# Editing a minibinder against YycN

The target was the putative N-acetyltransferase YycN, from Gammaproteobacteria.

Target sequence: MNFTIIPIREEYIDSYWQALDSVAREQKYLAFLKGPPLEMTRDFVKQNLKGNWPHLIALHEEEVIGWCDISSLDRPVFAHIGSLGIGVRAAFRGLGVGKALLAEALKQAREKGLTRIELTVREHNKTARALYQQFGFVVEGIHKNAVCIDGRYENHLSMALLYA

Starting minibinder: MKFETFLEALEELAELIDNGDKDEAREAIEEIKENPPNPEPVKKDGPNEEDKSLLAKIFFKIERSEFLEEYADYLEELYEKASKQ

Computed backbone of the complex, before any changes:
Amino acid sequence: MNFTIIPIREEYIDSYWQALDSVAREQKYLAFLKGPPLEMTRDFVKQNLKGNWPHLIALHEEEVIGWCDISSLDRPVFAHIGSLGIGVRAAFRGLGVGKALLAEALKQAREKGLTRIELTVREHNKTARALYQQFGFVVEGIHKNAVCIDGRYENHLSMALLYA
Amino acid sequence: MKFETFLEALEELAELIDNGDKDEAREAIEEIKENPPNPEPVKKDGPNEEDKSLLAKIFFKIERSEFLEEYADYLEELYEKASKQ
Repeated sequence: MNFTIIPIREEYIDSYWQALDSVAREQKYLAFLKGPPLEMTRDFVKQNLKGNWPHLIALHEEEVIGWCDISSLDRPVFAHIGSLGIGVRAAFRGLGVGKALLAEALKQAREKGLTRIELTVREHNKTARALYQQFGFVVEGIHKNAVCIDGRYENHLSMALLYA
Repeated sequence: MKFETFLEALEELAELIDNGDKDEAREAIEEIKENPPNPEPVKKDGPNEEDKSLLAKIFFKIERSEFLEEYADYLEELYEKASKQ
């Protein structure tokens, strides 16, 4: 399986949104339960690009199959922190796409001068947790009953990576 | 309502979210909903183009962090109003 990691460009925003919507509608991985409005997603991407925040996509045959972004509300006292979002379309999991996205995003975050990268992940998502631990993320907290889907409560973990 | 503009209100909300002040952030967004800045018939109706960027960033932050997710629909509504301006 061949894929390419690139910074997102405007021509790929619609495909990125479709990947985001697809993963969100699985209701297993993201706090999003469906894709956000397309135009709101477009503005989010444009702001990341304008602020030089990492926003990467994985392409297979010109289609976005995964993404990783690190972003901020850009408040001065938190300027050293990035919040990480990542996802891979179901058909393309288990092929190293998430690892490749994460590696490049974290490289760019370090080059940008960020010293703390944080994320949340559903407790049951052992594959993602193992991946994050491989890159040096550590658990900082557990948010019990953080989401309720179809009457079932699930916990989230807060994890962070600190650069020296 | 103490805020004169949506930008002031959204910047305060962003600060409260970043600080992790959950109860205060919830109160702030409820205040915005109940007493929106720039009410009709003032010259400006709702949020504007500058507010759209901050609304999108707040939306992605609250959805990603499980914080204030119950206000996602309201933030979408504000974003759509800003798009009309």

Every structure and binding outcome here came from computational prediction, not from measurement.

## K52Y/L75H

Binder K52, in helix 3, grazed target D43, while L75, in helix 4, grazed target M40. Together the edits were predicted to hurt binding badly, leaving no reliable pose. Such light contacts hardly explain the loss, though a polar histidine may have disturbed the packing around L75.

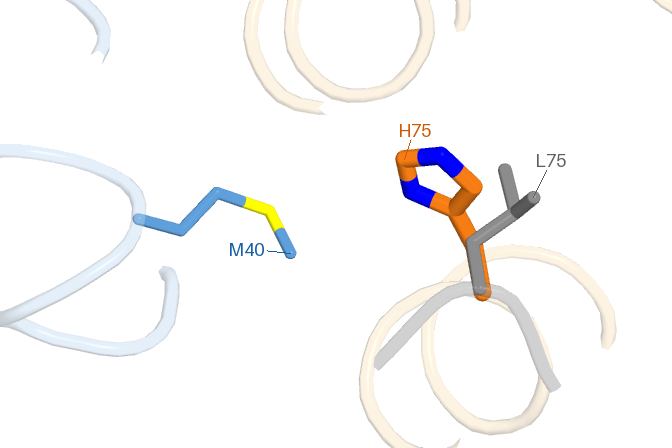
L75H beside target M40, with the old side chain gray, the new one orange and target residues blue. Here and below, any dashes link polar atoms that lie close in one sampled model; the text follows the consensus of the predictions, so the two can differ.

## F59N/E63K

In helix 3, binder F59 lay against target F32, P36 and M40, and E63 touched F32. Carrying both edits, the binder was predicted to bind far worse than the parent, the best design so far. No dependable pose emerged. Asparagine probably covered that greasy patch poorly, although the charge reversal at 63 could also have mattered.

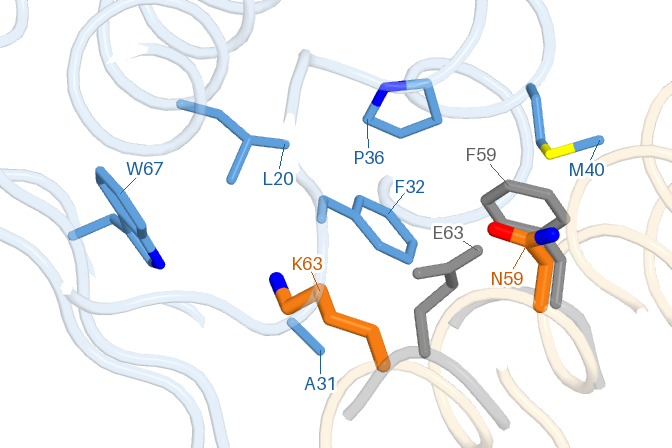
E63K and F59N near target A31, F32, P36 and M40.

## E63D/E66A

Binder E63 touched target F32, while the loop residue E66 rested on target T120 and hydrogen-bonded to H156. Predicted affinity held roughly steady, so the parent stayed. D63 hydrogen-bonded to the backbone of target A31 and F32, and A66 packed against T120, H143 and H156. These contacts may have offset the lost bond to H156.

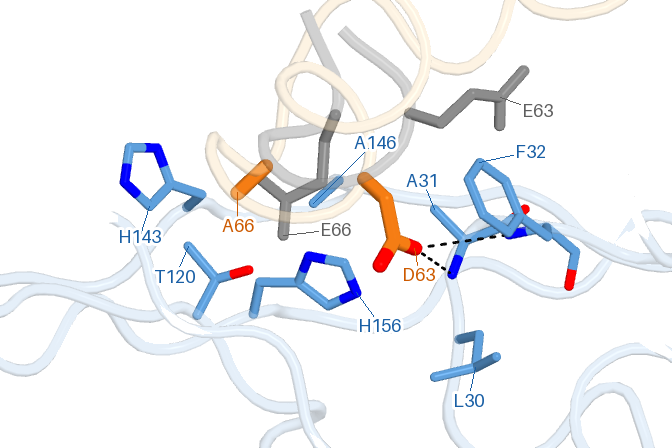
E66A and E63D among target A31, F32, T120, H143 and H156.

## K61A/Y79H

Binder K61, in helix 3, touched target L73, hydrogen-bonded to target S83 and formed a salt bridge with E118. Y79, in helix 4, lay on target M40 and hydrogen-bonded to D43 and the E39 backbone.

The variant was expected to attach about as firmly as the parent, and was not kept. A61 retained only L73, H79 still bonded to D43, and binder K52 gained a salt bridge to D43. The polar contacts of K61 thus seemed replaceable.

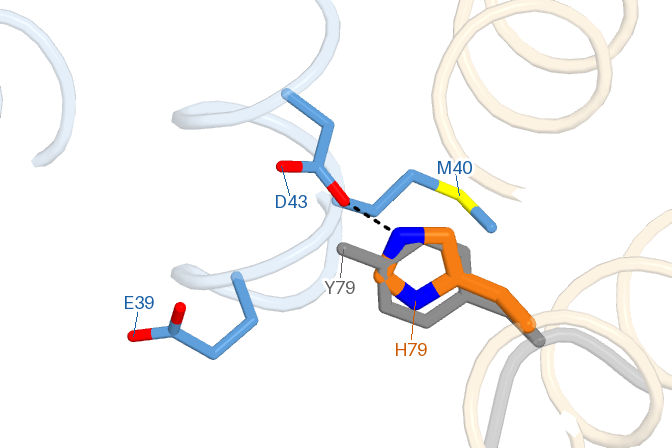
Y79H beside target E39, M40 and D43.

## K52H/F60M

Binder K52 brushed target D43, while F60, in helix 3, nestled among target F32, P36, M40, T41 and F44. The predicted result was a large loss, without a convincing pose. Flexible methionine may have been a poor substitute for a flat ring in this hydrophobic site, but K52H could share the blame.

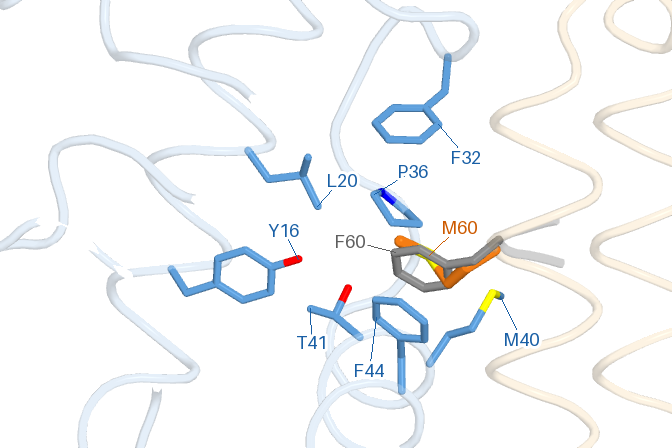
F60M among target F32, P36, M40, T41 and F44.

## N19S/E63T

Binder N19, in helix 1, touched target F78, and E63 touched target F32. The pair helped predicted binding, and this variant became the parent. Both shorter residues kept their partners, while binder E66 gained target V147 and lost its bond to H156. Small, uncharged threonine may have suited the F32 ring better than glutamate, though neither edit was tested alone.

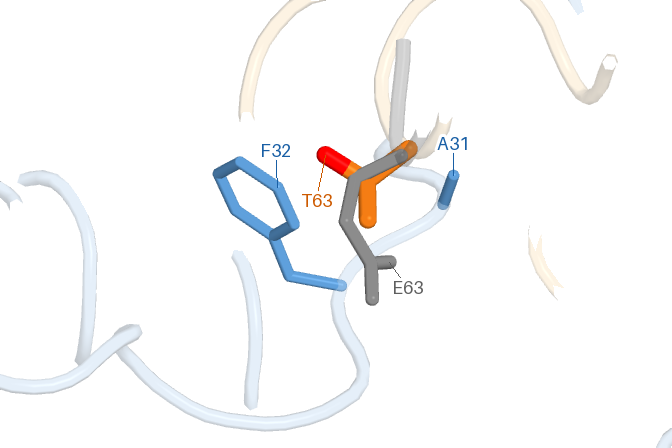
E63T beside target A31 and F32.

## A14Q/D18Y/A56W/F59Y

In helix 1, binder A14 and D18 touched the target loop at L73 and R75, with D18 also reaching F78. In helix 3, A56 lay on target M40, and F59 on P36 and M40.

With these larger side chains, the binder was predicted to bind worse than the parent. Y18 hydrogen-bonded to the target L73 backbone, W56 bonded to Q47, and Y59 kept its partners. However, Q14 only skimmed R75, and binder I17, S19 and S53 lost their packing. The extra bulk may have nudged their surroundings out of place.

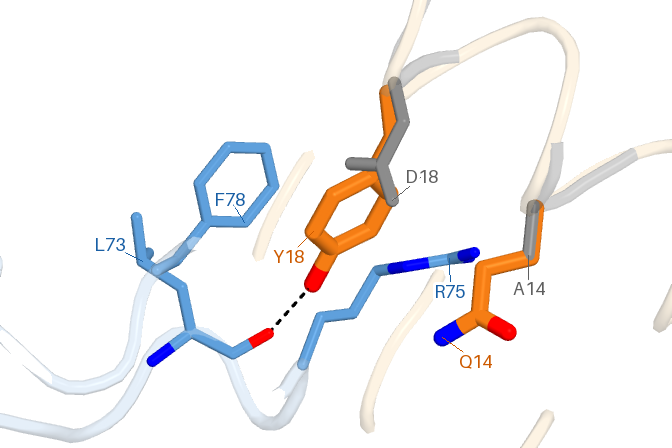
D18Y and A14Q near target L73, R75 and F78, with the old binder laid onto the new pose.

## E11T/D18I

Binder E11, in helix 1, touched target R75, and D18 lay against L73, R75 and F78. Predicted affinity declined steeply, and no trustworthy pose remained. Removing two acids beside an arginine may have cost a useful charge attraction.

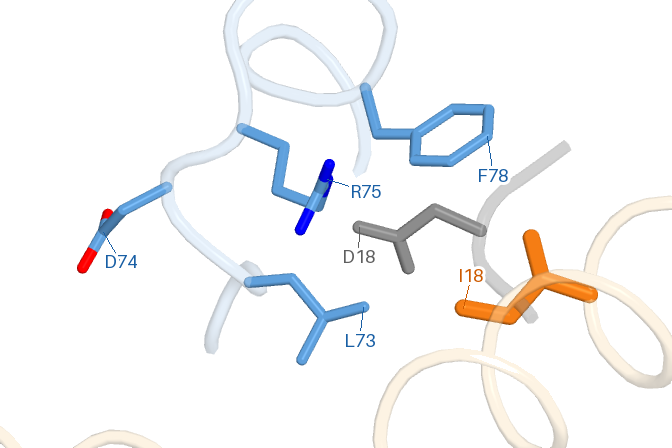
D18I near target L73, D74, R75 and F78.

## P47H/E66P

Both edits fell in binder loops, where P47 had no lasting target contact and E66 touched target A31, V147 and H156. The variant was expected to attach more firmly and became the parent. H47 made no steady contact either, while P66 settled against target T120 and H143, and binder F59 regained target F32. Proline may have steadied its loop, though an indirect effect of P47H remained possible.

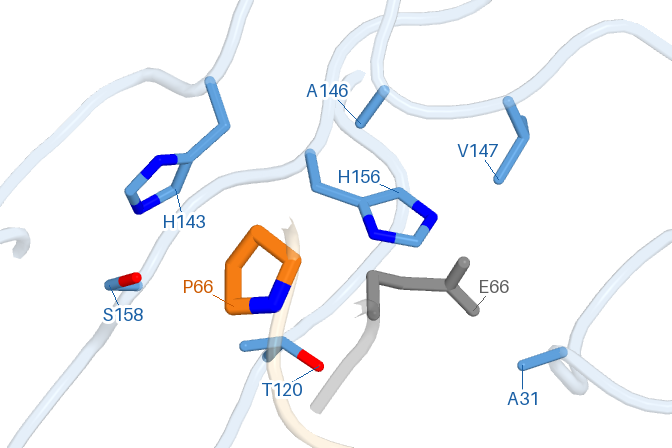
E66P near target A31, T120, H143, V147 and H156.

## P66D/E76A

Binder P66 rested on target T120 and H143, and E76, in helix 4, on target P37. The prediction was a gain over the parent, and both edits were carried forward. D66 hydrogen-bonded to target H143 and H156, while A76 still touched P37. The new bonds may have helped, as might removing a charge beside the nonpolar proline.

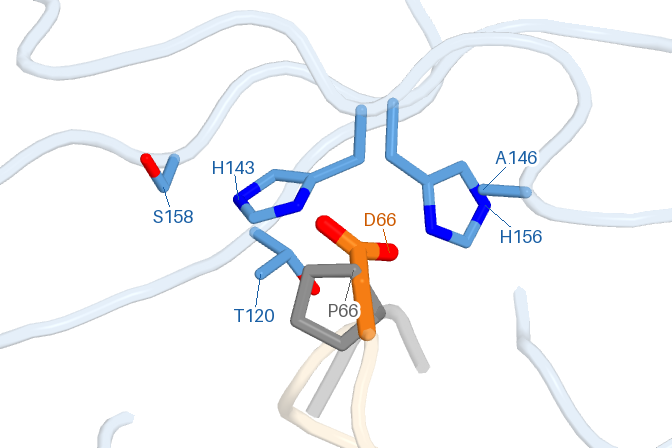
P66D near target T120, H143 and H156.

## D66P/F67E

Binder D66 was bonded to target H143 and H156, while its loop neighbor F67 had no steady contact. This pair helped predicted binding and gave the next parent. P66 returned to target T120 and H143, and E67 just reached H143. Since gains had accompanied swaps in both directions at 66, the partner edits probably mattered. Here, glutamate may have suited the loop better than an unengaged greasy ring.

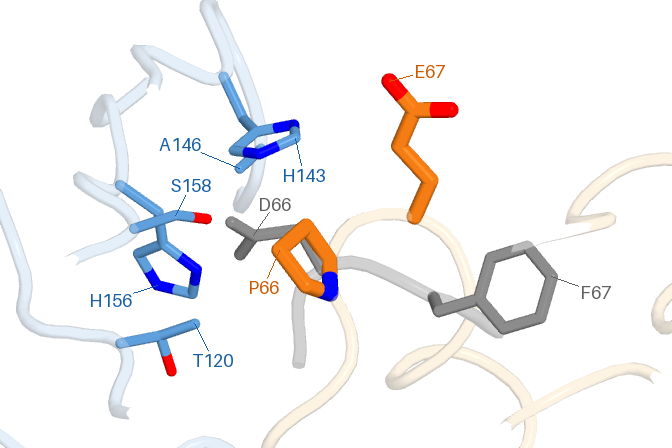
D66P and F67E near target T120, H143 and H156.

## F59I/K61H

Binder F59 covered target F32, P36 and M40, and K61 touched target L73. Carrying these edits, the binder was predicted to bind far worse than the parent. I59 no longer reached P36, and H61 hydrogen-bonded to target S71, while binder E15 lost its salt bridge to R75. Alanine had been tolerated at 61, which cast suspicion on losing the ring at 59, although histidine might have brought its own strain.

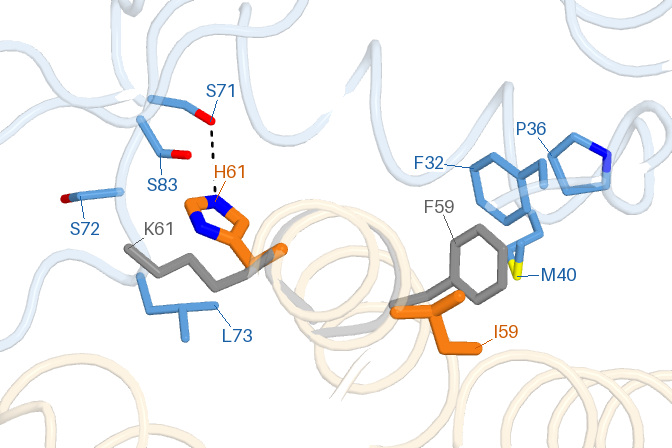
K61H and F59I near target F32, P36, M40, S71 and L73.

## K22Y/E49R/S65I/Y74L

None of these binder residues held a steady target contact: K22 in helix 2, E49 in helix 3, S65 in a loop and Y74 in helix 4. Predicted affinity improved, and all four edits were kept. The replacements also stayed off the target, but binder F60 picked up target F32 and T63 picked up A31. The benefit was presumably indirect, and the contacts did not reveal its source.

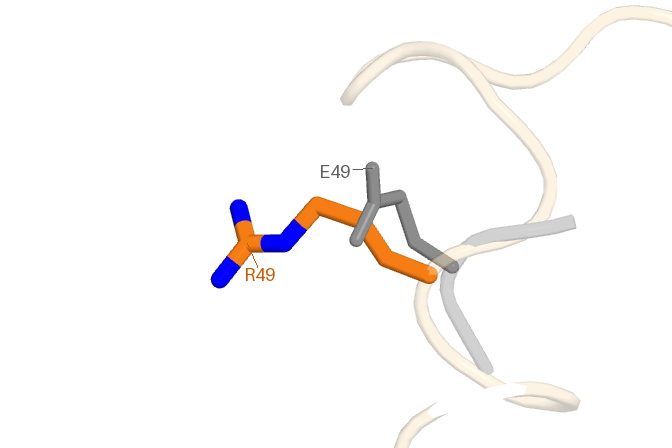
E49R, with no target residue close enough to be drawn.

## K52N/A56H/F60L/Y79L

Binder K52 skimmed target D43, A56 sat against M40, D43 and F44, and F60 against F32, T41 and F44. Y79 hydrogen-bonded to target E39 and D43. The variant was expected to attach far less firmly, and no credible pose was found. Crowding at 56, losing the ring at 60 and losing the hydroxyl at 79 were all plausible causes. Position 52 was also suspect, since every edit there had accompanied a collapse.

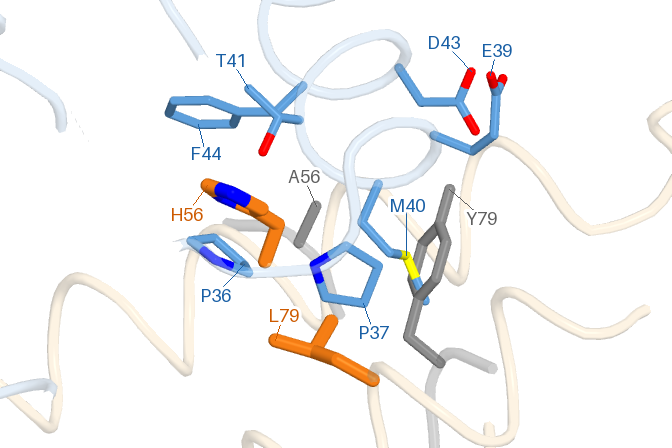
A56H and Y79L near target E39, M40, D43 and F44.

## E15S/E69R

Binder E15, in helix 1, now only brushed target R75, and E69, in helix 4, touched target A31. The predicted result was near parity, so the parent stayed. S15 still brushed R75, while R69 kept A31 and added a hydrogen bond to target H156. That bond may have been too exposed to water to add much.

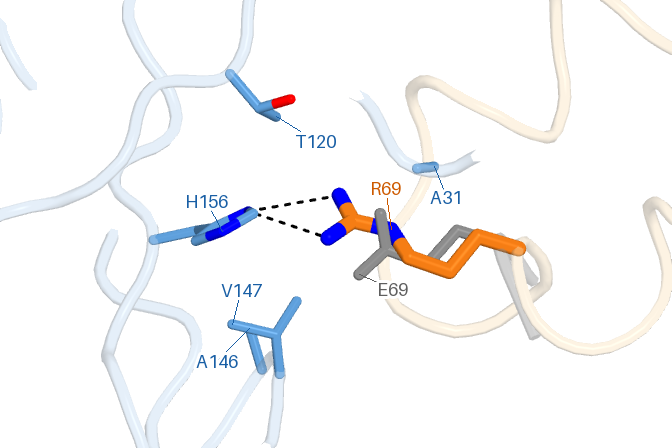
E69R near target A31 and H156.

## E80K/S83E

In helix 4, binder E80 touched target P37, and binder S83 had no lasting contact. The edits left predicted binding about unchanged and were not kept. K80 still lay on P37, and E83 grazed target E39. Charge seemed to matter little at this edge.

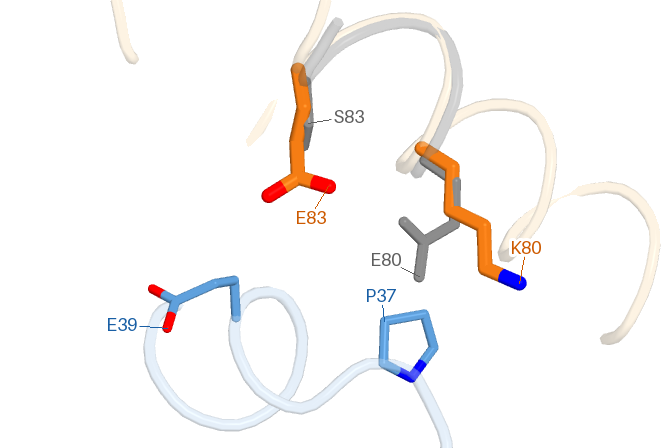
E80K and S83E beside target P37 and E39.

## The best design

The best design carried N19S/K22Y/P47H/E49R/E63T/S65I/E66P/F67E/Y74L/E76A. It was predicted to bind far better than the starting minibinder, with a confidently modelled interface.

Final sequence: MKFETFLEALEELAELIDSGDYDEAREAIEEIKENPPNPEPVKKDGHNREDKSLLAKIFFKITRIPELEEYADLLAELYEKASKQ

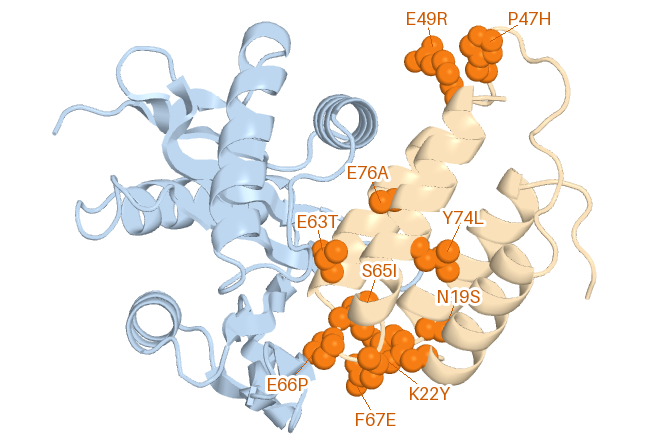
The final complex, with the target pale blue, the binder pale orange and side chains that differ from the start as orange spheres.

## What YycN wants from a binder

The predictions favored keeping the core of binder helix 3: phenylalanines at 59 and 60 against target F32, P36, M40 and F44, with a small alanine at 56. R64, which was never edited, formed a salt bridge with target D69. On the flanks, binder I17 and D18 met the target loop around L73 and R75, and Y79 hydrogen-bonded to target E39 and D43, though histidine was tolerated there.

Around that core, the favored designs had a small threonine at 63 beside target F32, alanine at 76 on target P37, and proline or aspartate at 66 against target H143. Binder positions 15, 69, 80 and 83 accepted changes of charge.

The predictions argued against replacing either phenylalanine, enlarging A56, putting a large hydrophobic residue at 18 or altering K52. Edits always came in groups, so each warning rests on combinations, and extra hydrogen bonds alone were no guarantee of a predicted gain.